# Exploring nanobody swaps against a nuclear transport factor 2 family protein

The target is a nuclear transport factor 2 family protein from Rhodobacterales.

Target sequence: MNAPTDLINAVETYLDGIHECSVDKLNTVFHPASSLFDSDNGTVFVEPIESFLQDVSTRVSPASVGQAREAEILMIDYLSPINATVKIRIRAHKNVFVDHLAFVKGEAGWQIVAKIWHLERLVDDVADLSAA

Starting nanobody binder, numbered sequentially: QVQLAESGGGLVQPGGSLRLSCSASGGNFFNFEMGWYRQAPGKQRELVASISMGSGRLTNYADSVKGRFTISRDNVEKRVYLEMNNLKPEDTAVYYCNADYFGVEYWGQGTQVTVSS

Here is the predicted structure of the unmutated complex.
């Protein structure tokens, strides 16, 4: 599947990919050389996209437990017609994340080359999380 | 395989204190959101407190325990704690340790806390 040629569609594919834990959708919009970055208590963590996709395949998606997709685009900042940073917020289960997605447009379409993410807050347990 | 074991429950008078401990083995403890839930007889299991993955920068508490209970984690020893102060009879319940990794949950067997004169 080729990456979307429209930036908003690429962001929506990312949001759906996270919400559904869809390796196919995420693989479509991430550049193969991309990585994810976070910092926790002074330590910088780097995760190559291949590792992230494998981890996503092991998760329980918010979609599969009936959670609605709660996401918004907070900012789109174009550097040029072919480079942009997009800030989003998305809920997954009890966690609300904010991301800066660094996009470039190539022949294959818009792809994320870097994701910087932050756990913004924890939410109350509104989904049924009871275990047997 | 992830296993969780609670300890520190017991009988205490109103106004007293207890510290619950949960030890974890298996899995990647650093990546887990950890939490304490409780279930009183005839009631549904409810969240008491949770602490975010990693260093545990974020915490969440049930309204009924805010200001009295404190959750913390020790990533070296792979433990999570619940410090319970100013205990009340309504805090009487079985307390369960929970670990959550993006929707995959693990539970301990529970430890009884009884607050009674």
């Amino acid at each position: 599947m080729n990456a979307p040629t429209d930036l908003i569609n690429a962001v929506e594919t990312y949001l759906d990919g996270i919400h559904e834990c869809s390796v196919d959708k995420l693989n479509t919009v991430f550049h193969p050389a991309s990585s994810l970055f976070d910092s926790d208590n002074g330590t910088v963590f780097v995760e190559p996209i291949e590792s992230f996709l494998q981890d996503v395949s092991t998760r329980v998606s918010p979609a599969s437990v009936g959670q609605a997709r709660e996401a918004e685009i907070l900012m789109i900042d174009y550097l040029s017609p072919i480079n942009a940073t997009v800030k989003i917020r998305i809920r997954a289960h009890k966690n609300v994340f904010v991301d800066h997605l660094a996009f470039v447009k190539g022949e294959a379409g818009w792809q994320i080359v870097a994701k910087i993410w932050h756990l913004e807050r924890l939410v109350d347990d509104v989904a049924d999380l009871s275990a047997a | 395989q992830v296993q969780l074991a609670e300890s520190g429950g017991g009988l205490v008078q109103p106004g007293g204190s207890l510290r619950l401990s949960c030890s974890a083995s298996g899995g990647n403890f650093f990546n887990f959101e950890m939490g304490w839930y409780r279930q009183a007889p005839g009631k549904q299991r409810e969240l008491v407190a949770s602490i975010s993955m990693g260093s545990g920068r974020l915490t969440n508490y049930a309204d009924s325990v805010k200001g009295r209970f404190t959750i913390s984690r020790d990533n070296v020893e792979k433990r999570v704690y619940l410090e319970m102060n100013n205990l009340k009879p309504e805090d009487t319940a079985v307390y369960y340790c929970n670990a959550d990794y993006f929707g995959v949950e693990y539970w301990g067997q529970g430890t009884q806390v009884t607050v009674s004169s």

All complexes here are computer models, so every binding outcome is a prediction rather than a measurement.

## Mutant 1

What happens on swapping binder serine 50 to arginine and arginine 57 to serine?

Prediction: The pair is expected to diminish binding. Position 57 loses its hydrogen bond to the target's Leu119 backbone, and the binder shifts. Its new Arg50 sits near target Lys94, where like charges may repel.

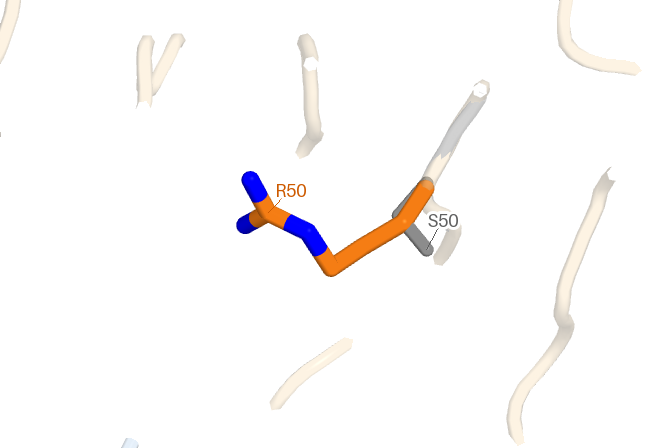
Serine 50 to arginine, with the old binder overlaid on the new pose: old side chain gray, new orange, and no target residues (otherwise blue) near enough to draw. These views use one predicted model apiece and draw its polar contacts as dashes; the description keeps to bonds found in a majority of the models.

## Mutant 2

What about phenylalanine 30 to asparagine with leucine 58 to isoleucine?

Prediction: This mutant is predicted to be harmful. In the binder's CDR1 loop, Asn30 loses the ring's packing against target Asp40 and Phe45. Ile58 keeps leucine's partners, making the missing ring the likelier cause.

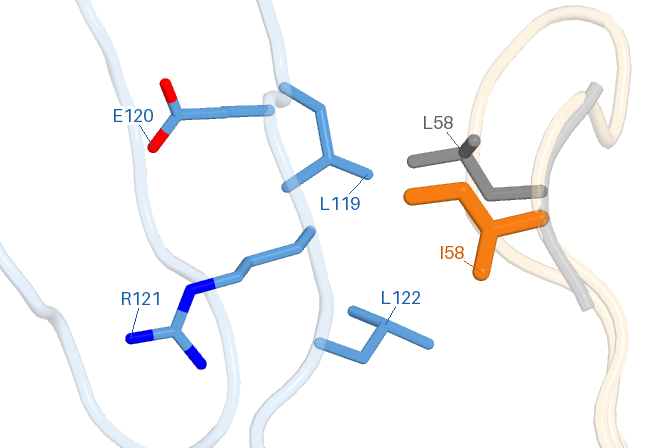
Leucine 58 to isoleucine, beside target Leu119, Arg121 and Leu122.

## Mutant 3

How do arginine 57 to serine and leucine 58 to glutamine fare?

Prediction: Modelled binding diminishes. Both CDR2 positions let go of target Leu119, one losing a backbone hydrogen bond and the other its packing, and the binder repositions.

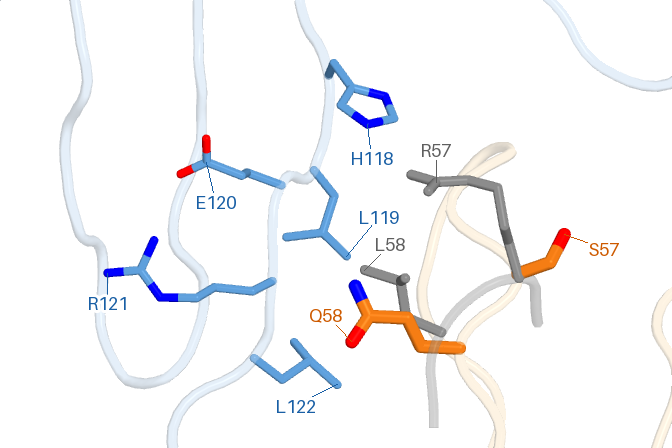
Arginine 57 to serine and leucine 58 to glutamine, near target Leu119 and Leu122.

## Mutant 4

What follows from serine 52 to asparagine and aspartate 100 to glutamate?

Prediction: The swaps are predicted to be harmless but offer no gain, and are not kept. Binder Asn52 touches target Leu119 as well as Leu122, while Glu100, still negative, preserves the salt bridge to target Lys94.

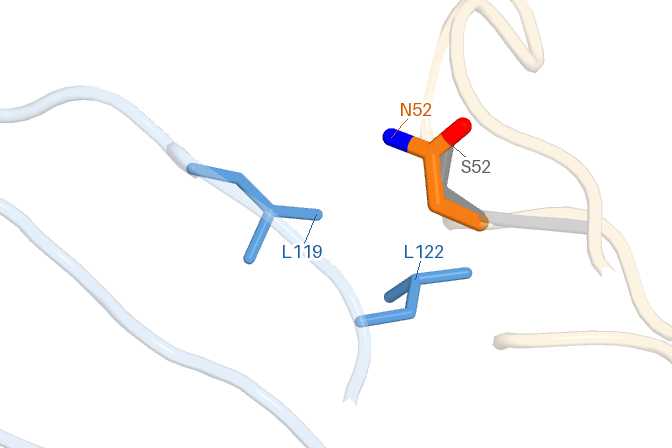
Serine 52 to asparagine, beside target Leu119 and Leu122.

## Mutant 5

What do methionine 53 to leucine and leucine 58 to lysine do?

Prediction: Together they diminish predicted binding. Binder Leu53 extends its packing from target Phe97 to Trp117 and Leu119, but Lys58 leaves target Leu119 and Arg121, keeping only Leu122. The binder also shifts, and its Ser55 loses hydrogen bonds to target Asp40. These losses may outweigh the added packing.

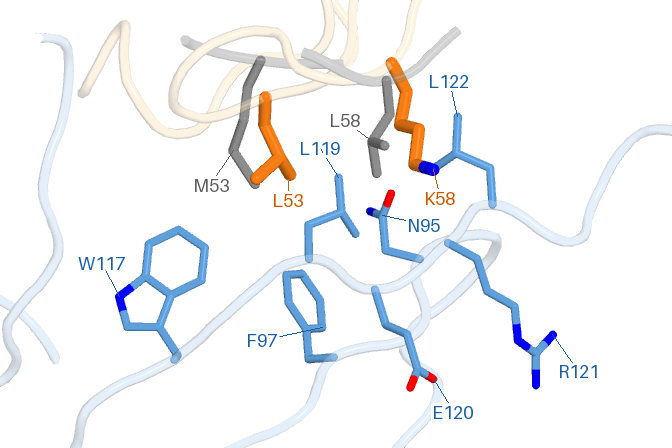
Methionine 53 to leucine and leucine 58 to lysine, with target Phe97, Trp117, Leu119 and Leu122.

## Mutant 6

How about methionine 53 to isoleucine with phenylalanine 102 to valine?

Prediction: The combination is predicted to be very harmful. In the parent sequence, both residues rest against target Phe97, and binder Phe102 also contacts target Arg59 and Val60. The mutant cannot be placed reliably, so its contacts offer no explanation.

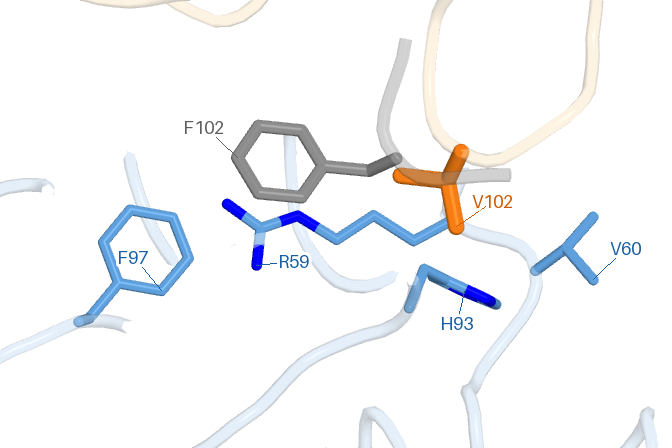
Phenylalanine 102 to valine, with target Arg59, Val60, His93 and Phe97.

## Mutant 7

What does swapping phenylalanine 30 to tyrosine do?

Prediction: It is predicted to boost binding, and this mutant becomes the parent sequence. The ring still meets target Phe45, now packs against Asp38 and Trp117, and hydrogen-bonds to Asp38. A ring bearing a hydroxyl plausibly suits this mixed aromatic and acidic patch. The binder also moves, letting its Asn28 and Asn31 hydrogen-bond to target Glu47.

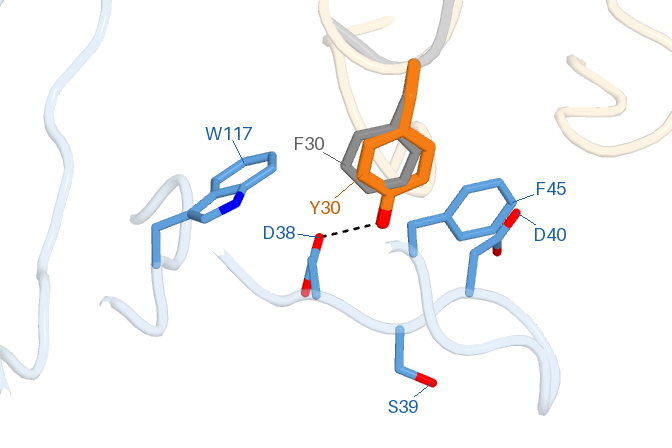
Phenylalanine 30 to tyrosine, old binder overlaid on the new pose, near target Asp38, Phe45 and Trp117.

## Mutant 8

What comes of methionine 53 to proline and valine 104 to tyrosine?

Prediction: Computed binding diminishes sharply. Binder Pro53 gives up packing on target Phe97 and Trp117 and only grazes Leu119; proline may also strain the loop. Tyr104 in CDR3 settles against target Val60 without rescuing the pair.

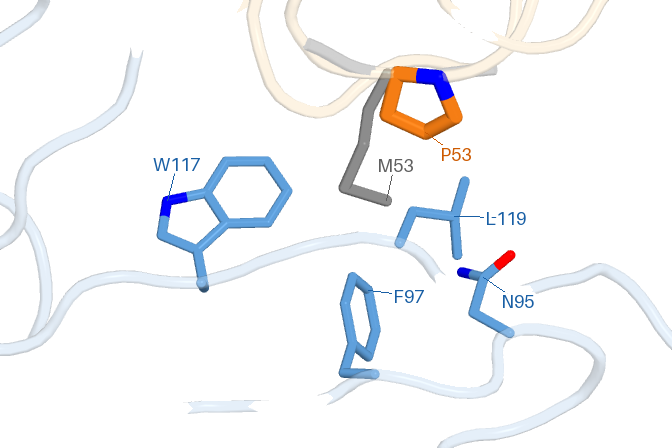
Methionine 53 to proline, near target Phe97, Trp117 and Leu119.

## Mutant 9

How do asparagine 28 to methionine and phenylalanine 102 to isoleucine fare?

Prediction: They are expected to be very harmful. Binder Met28 touches target Glu47 without the former hydrogen bond. Ile102 keeps target Arg59 but loses Phe97 and the backbone hydrogen bond with Val60, suggesting that the ring helps seat CDR3.

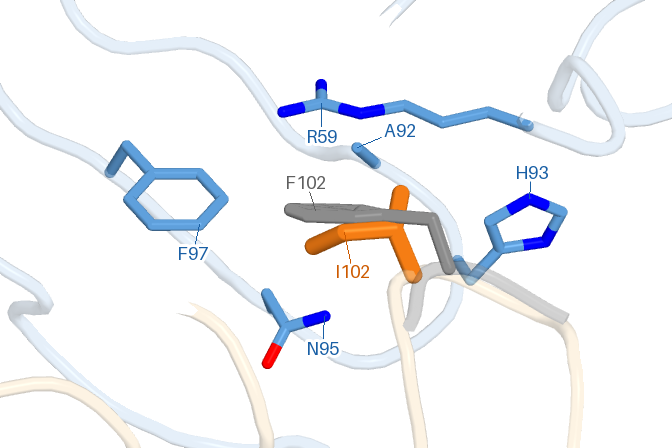
Phenylalanine 102 to isoleucine, near target Arg59 and Phe97.

## Mutant 10

What about asparagine 28 to phenylalanine with methionine 53 to leucine?

Prediction: The pair is predicted to be helpful, and both swaps enter the parent sequence. Binder Phe28 trades a hydrogen bond to target Glu47 for packing on Gln54 and Asp55. Leu53 retains target Phe97 and Trp117 and adds Leu119, so its branched shape may fit this hydrophobic patch.

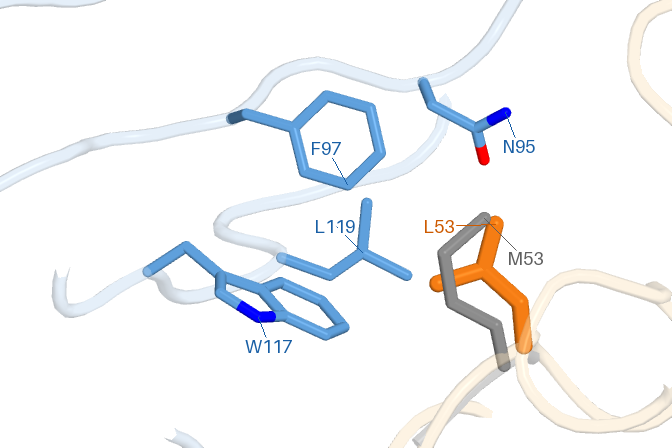
Methionine 53 to leucine, beside target Phe97, Trp117 and Leu119.

## Mutant 11

What happens on reverting phenylalanine 28 to asparagine?

Prediction: The reversal is expected to diminish binding, so Phe28 stays. Binder Asn28 hydrogen-bonds to target Glu47 and Asp55 instead of packing on Gln54 and Asp55. This single swap isolates the ring's contribution. Perhaps the hydrogen bonds gain little because water competes for them.

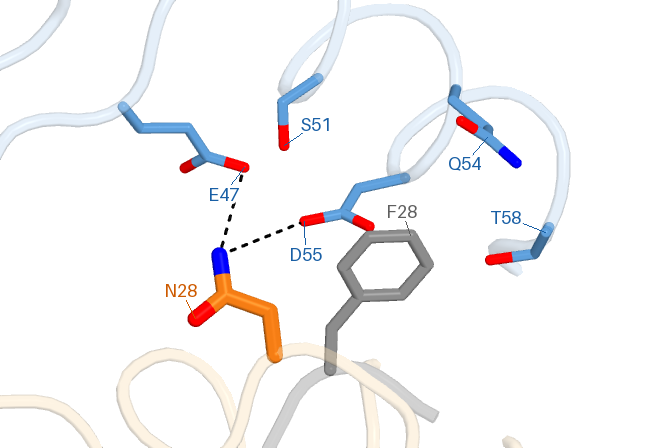
Phenylalanine 28 to asparagine, near target Glu47, Gln54 and Asp55.

## Mutant 12

What do tyrosine 30 to arginine and leucine 53 to glycine do?

Prediction: They greatly diminish modelled binding. Binder Arg30 forms salt bridges with target Asp38 and Asp40 but loses Trp117, while Gly53 has no side chain to cover the hydrophobic patch. Charge pairing apparently cannot make up for the lost packing.

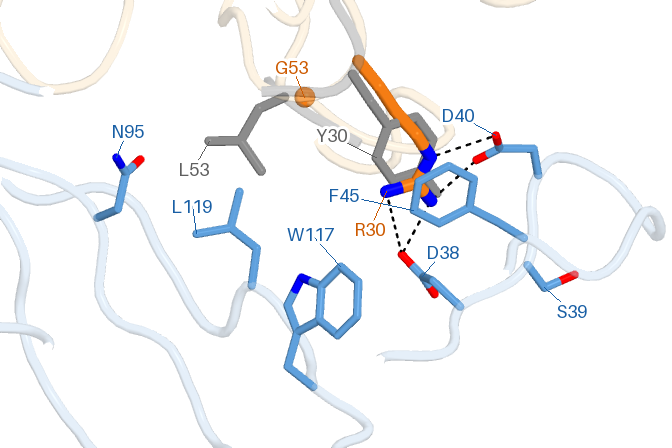
Tyrosine 30 to arginine and leucine 53 to glycine, with target Asp38, Asp40 and Trp117.

## Mutant 13

How about tyrosine 30 to isoleucine with leucine 58 to valine?

Prediction: A large loss of binding is expected. The swaps remove the hydroxyl-bearing ring that meets target Asp38 and shorten the side chain lying against target Leu119, Arg121 and Leu122. No dependable complex emerges, leaving the cause uncertain.

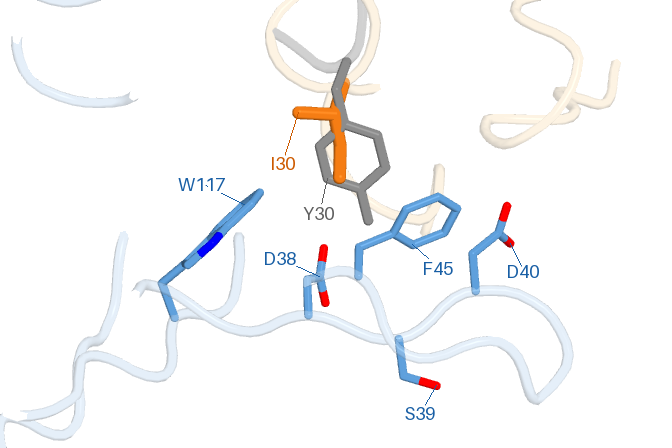
Tyrosine 30 to isoleucine, with target Asp38, Phe45 and Trp117.

## Mutant 14

What follows from glycine 56 to alanine and tyrosine 101 to asparagine?

Prediction: These swaps are predicted to boost binding, and both join the parent sequence. Binder Ala56 packs against target Leu119, where glycine made no lasting contact. Asn101 keeps a hydrogen bond to target Asp55 but gives up Thr58 and Arg59. The added methyl group may help, though neither swap is tested alone.

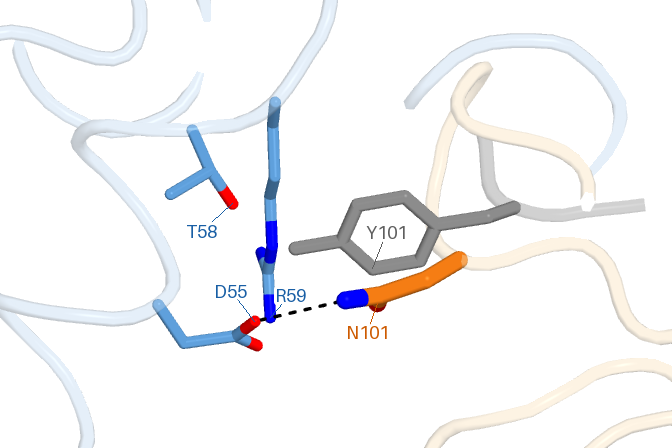
Tyrosine 101 to asparagine, near target Asp55, Thr58 and Arg59.

## Mutant 15

What does leucine 58 to arginine do?

Prediction: It is predicted to be neutral, and leucine stays. Binder Arg58 keeps target Leu122, exchanging packing on Leu119 and Arg121 for a hydrogen bond to the Glu120 backbone and a salt bridge with Asp125. Gains and losses seem to balance.

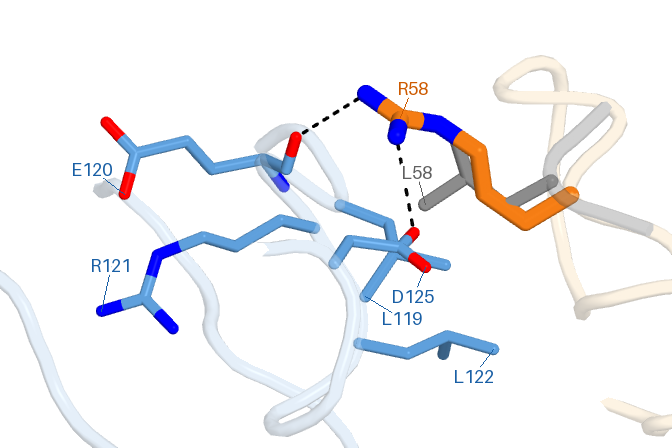
Leucine 58 to arginine, near target Glu120, Leu122 and Asp125.

## Mutant 16

How do glutamate 33 to leucine and alanine 56 to glycine fare?

Prediction: Expected binding diminishes steeply. Uncharged Leu33 in CDR1 cannot keep the salt bridge to target Lys94, and binder Gly56 loses its hold on target Leu119. Either loss could matter.

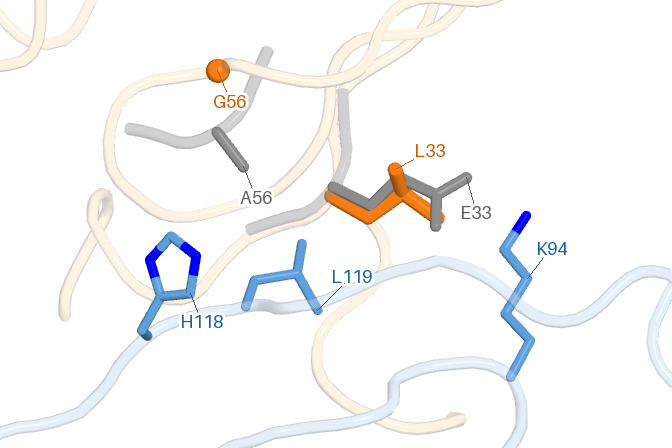
Glutamate 33 to leucine and alanine 56 to glycine, near target Lys94 and Leu119.

## Mutant 17

What about leucine 58 to isoleucine alone?

Prediction: The swap is predicted to be harmless, with no gain, and is not kept. Binder Ile58 loses target Leu119 but retains Arg121 and Leu122. This tolerance supports suspecting position 30 in mutant 2.

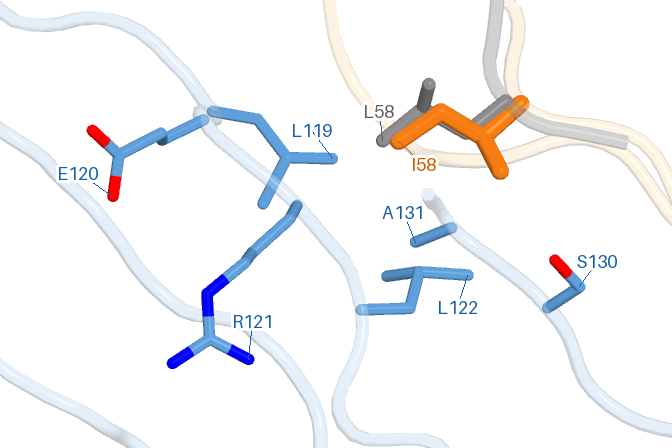
Leucine 58 to isoleucine, with target Leu119, Arg121 and Leu122.

## Mutant 18

What comes of serine 55 to tyrosine and arginine 57 to asparagine?

Prediction: The pair is computed to be very harmful. Binder Tyr55 reaches target Asp38 and His118 but loses serine's hydrogen bond to the Ser39 backbone. Asn57 forfeits the salt bridge that arginine makes with target Asp40 in the parent sequence. Lost charge pairing, added bulk or both may be responsible.

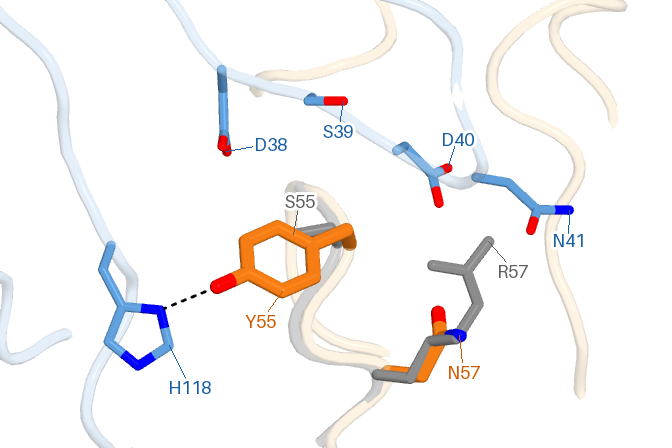
Serine 55 to tyrosine and arginine 57 to asparagine, near target Asp38, Ser39, Asp40 and His118.

## What this target wants from a binder

The best design is mutant 14, predicted to bind far better than the start, with a confidently modelled interface. It carries asparagine 28 to phenylalanine, phenylalanine 30 to tyrosine, methionine 53 to leucine, glycine 56 to alanine and tyrosine 101 to asparagine.

Final sequence: QVQLAESGGGLVQPGGSLRLSCSASGGFFYNFEMGWYRQAPGKQRELVASISLGSARLTNYADSVKGRFTISRDNVEKRVYLEMNNLKPEDTAVYYCNADNFGVEYWGQGTQVTVSS

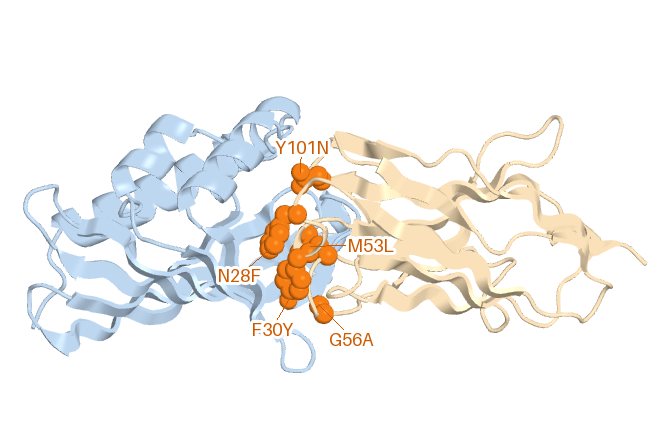
The whole final complex, with the target pale blue, the binder pale orange and side chains that differ from the start as orange spheres.

In CDR1, the predictions favor two aromatic residues, each supported by a single swap. Tyr30 combines packing on target Phe45 and Trp117 with a hydrogen bond to Asp38, while binder Phe28 ends up against target Glu47.

Preferences drawn from paired swaps are less certain. In CDR2, the predictions favor hydrophobic Leu53 and small Ala56 against the patch formed by target Phe97, Trp117 and Leu119. They also favor complementary charges, with binder Glu33 facing target Lys94 and binder Arg57 facing target Asp40, alongside the binder's small, polar Ser55. In CDR3, they favor aromatic Phe102 against target Arg59 and Phe97, and accept polar Asn101 at target Asp55. Binder position 58 is more permissive, taking leucine, isoleucine or arginine.

The models argue against combinations that remove the binder's rings at 30 or 102, put glycine or proline at 53, or strip the charge from 33 or 57.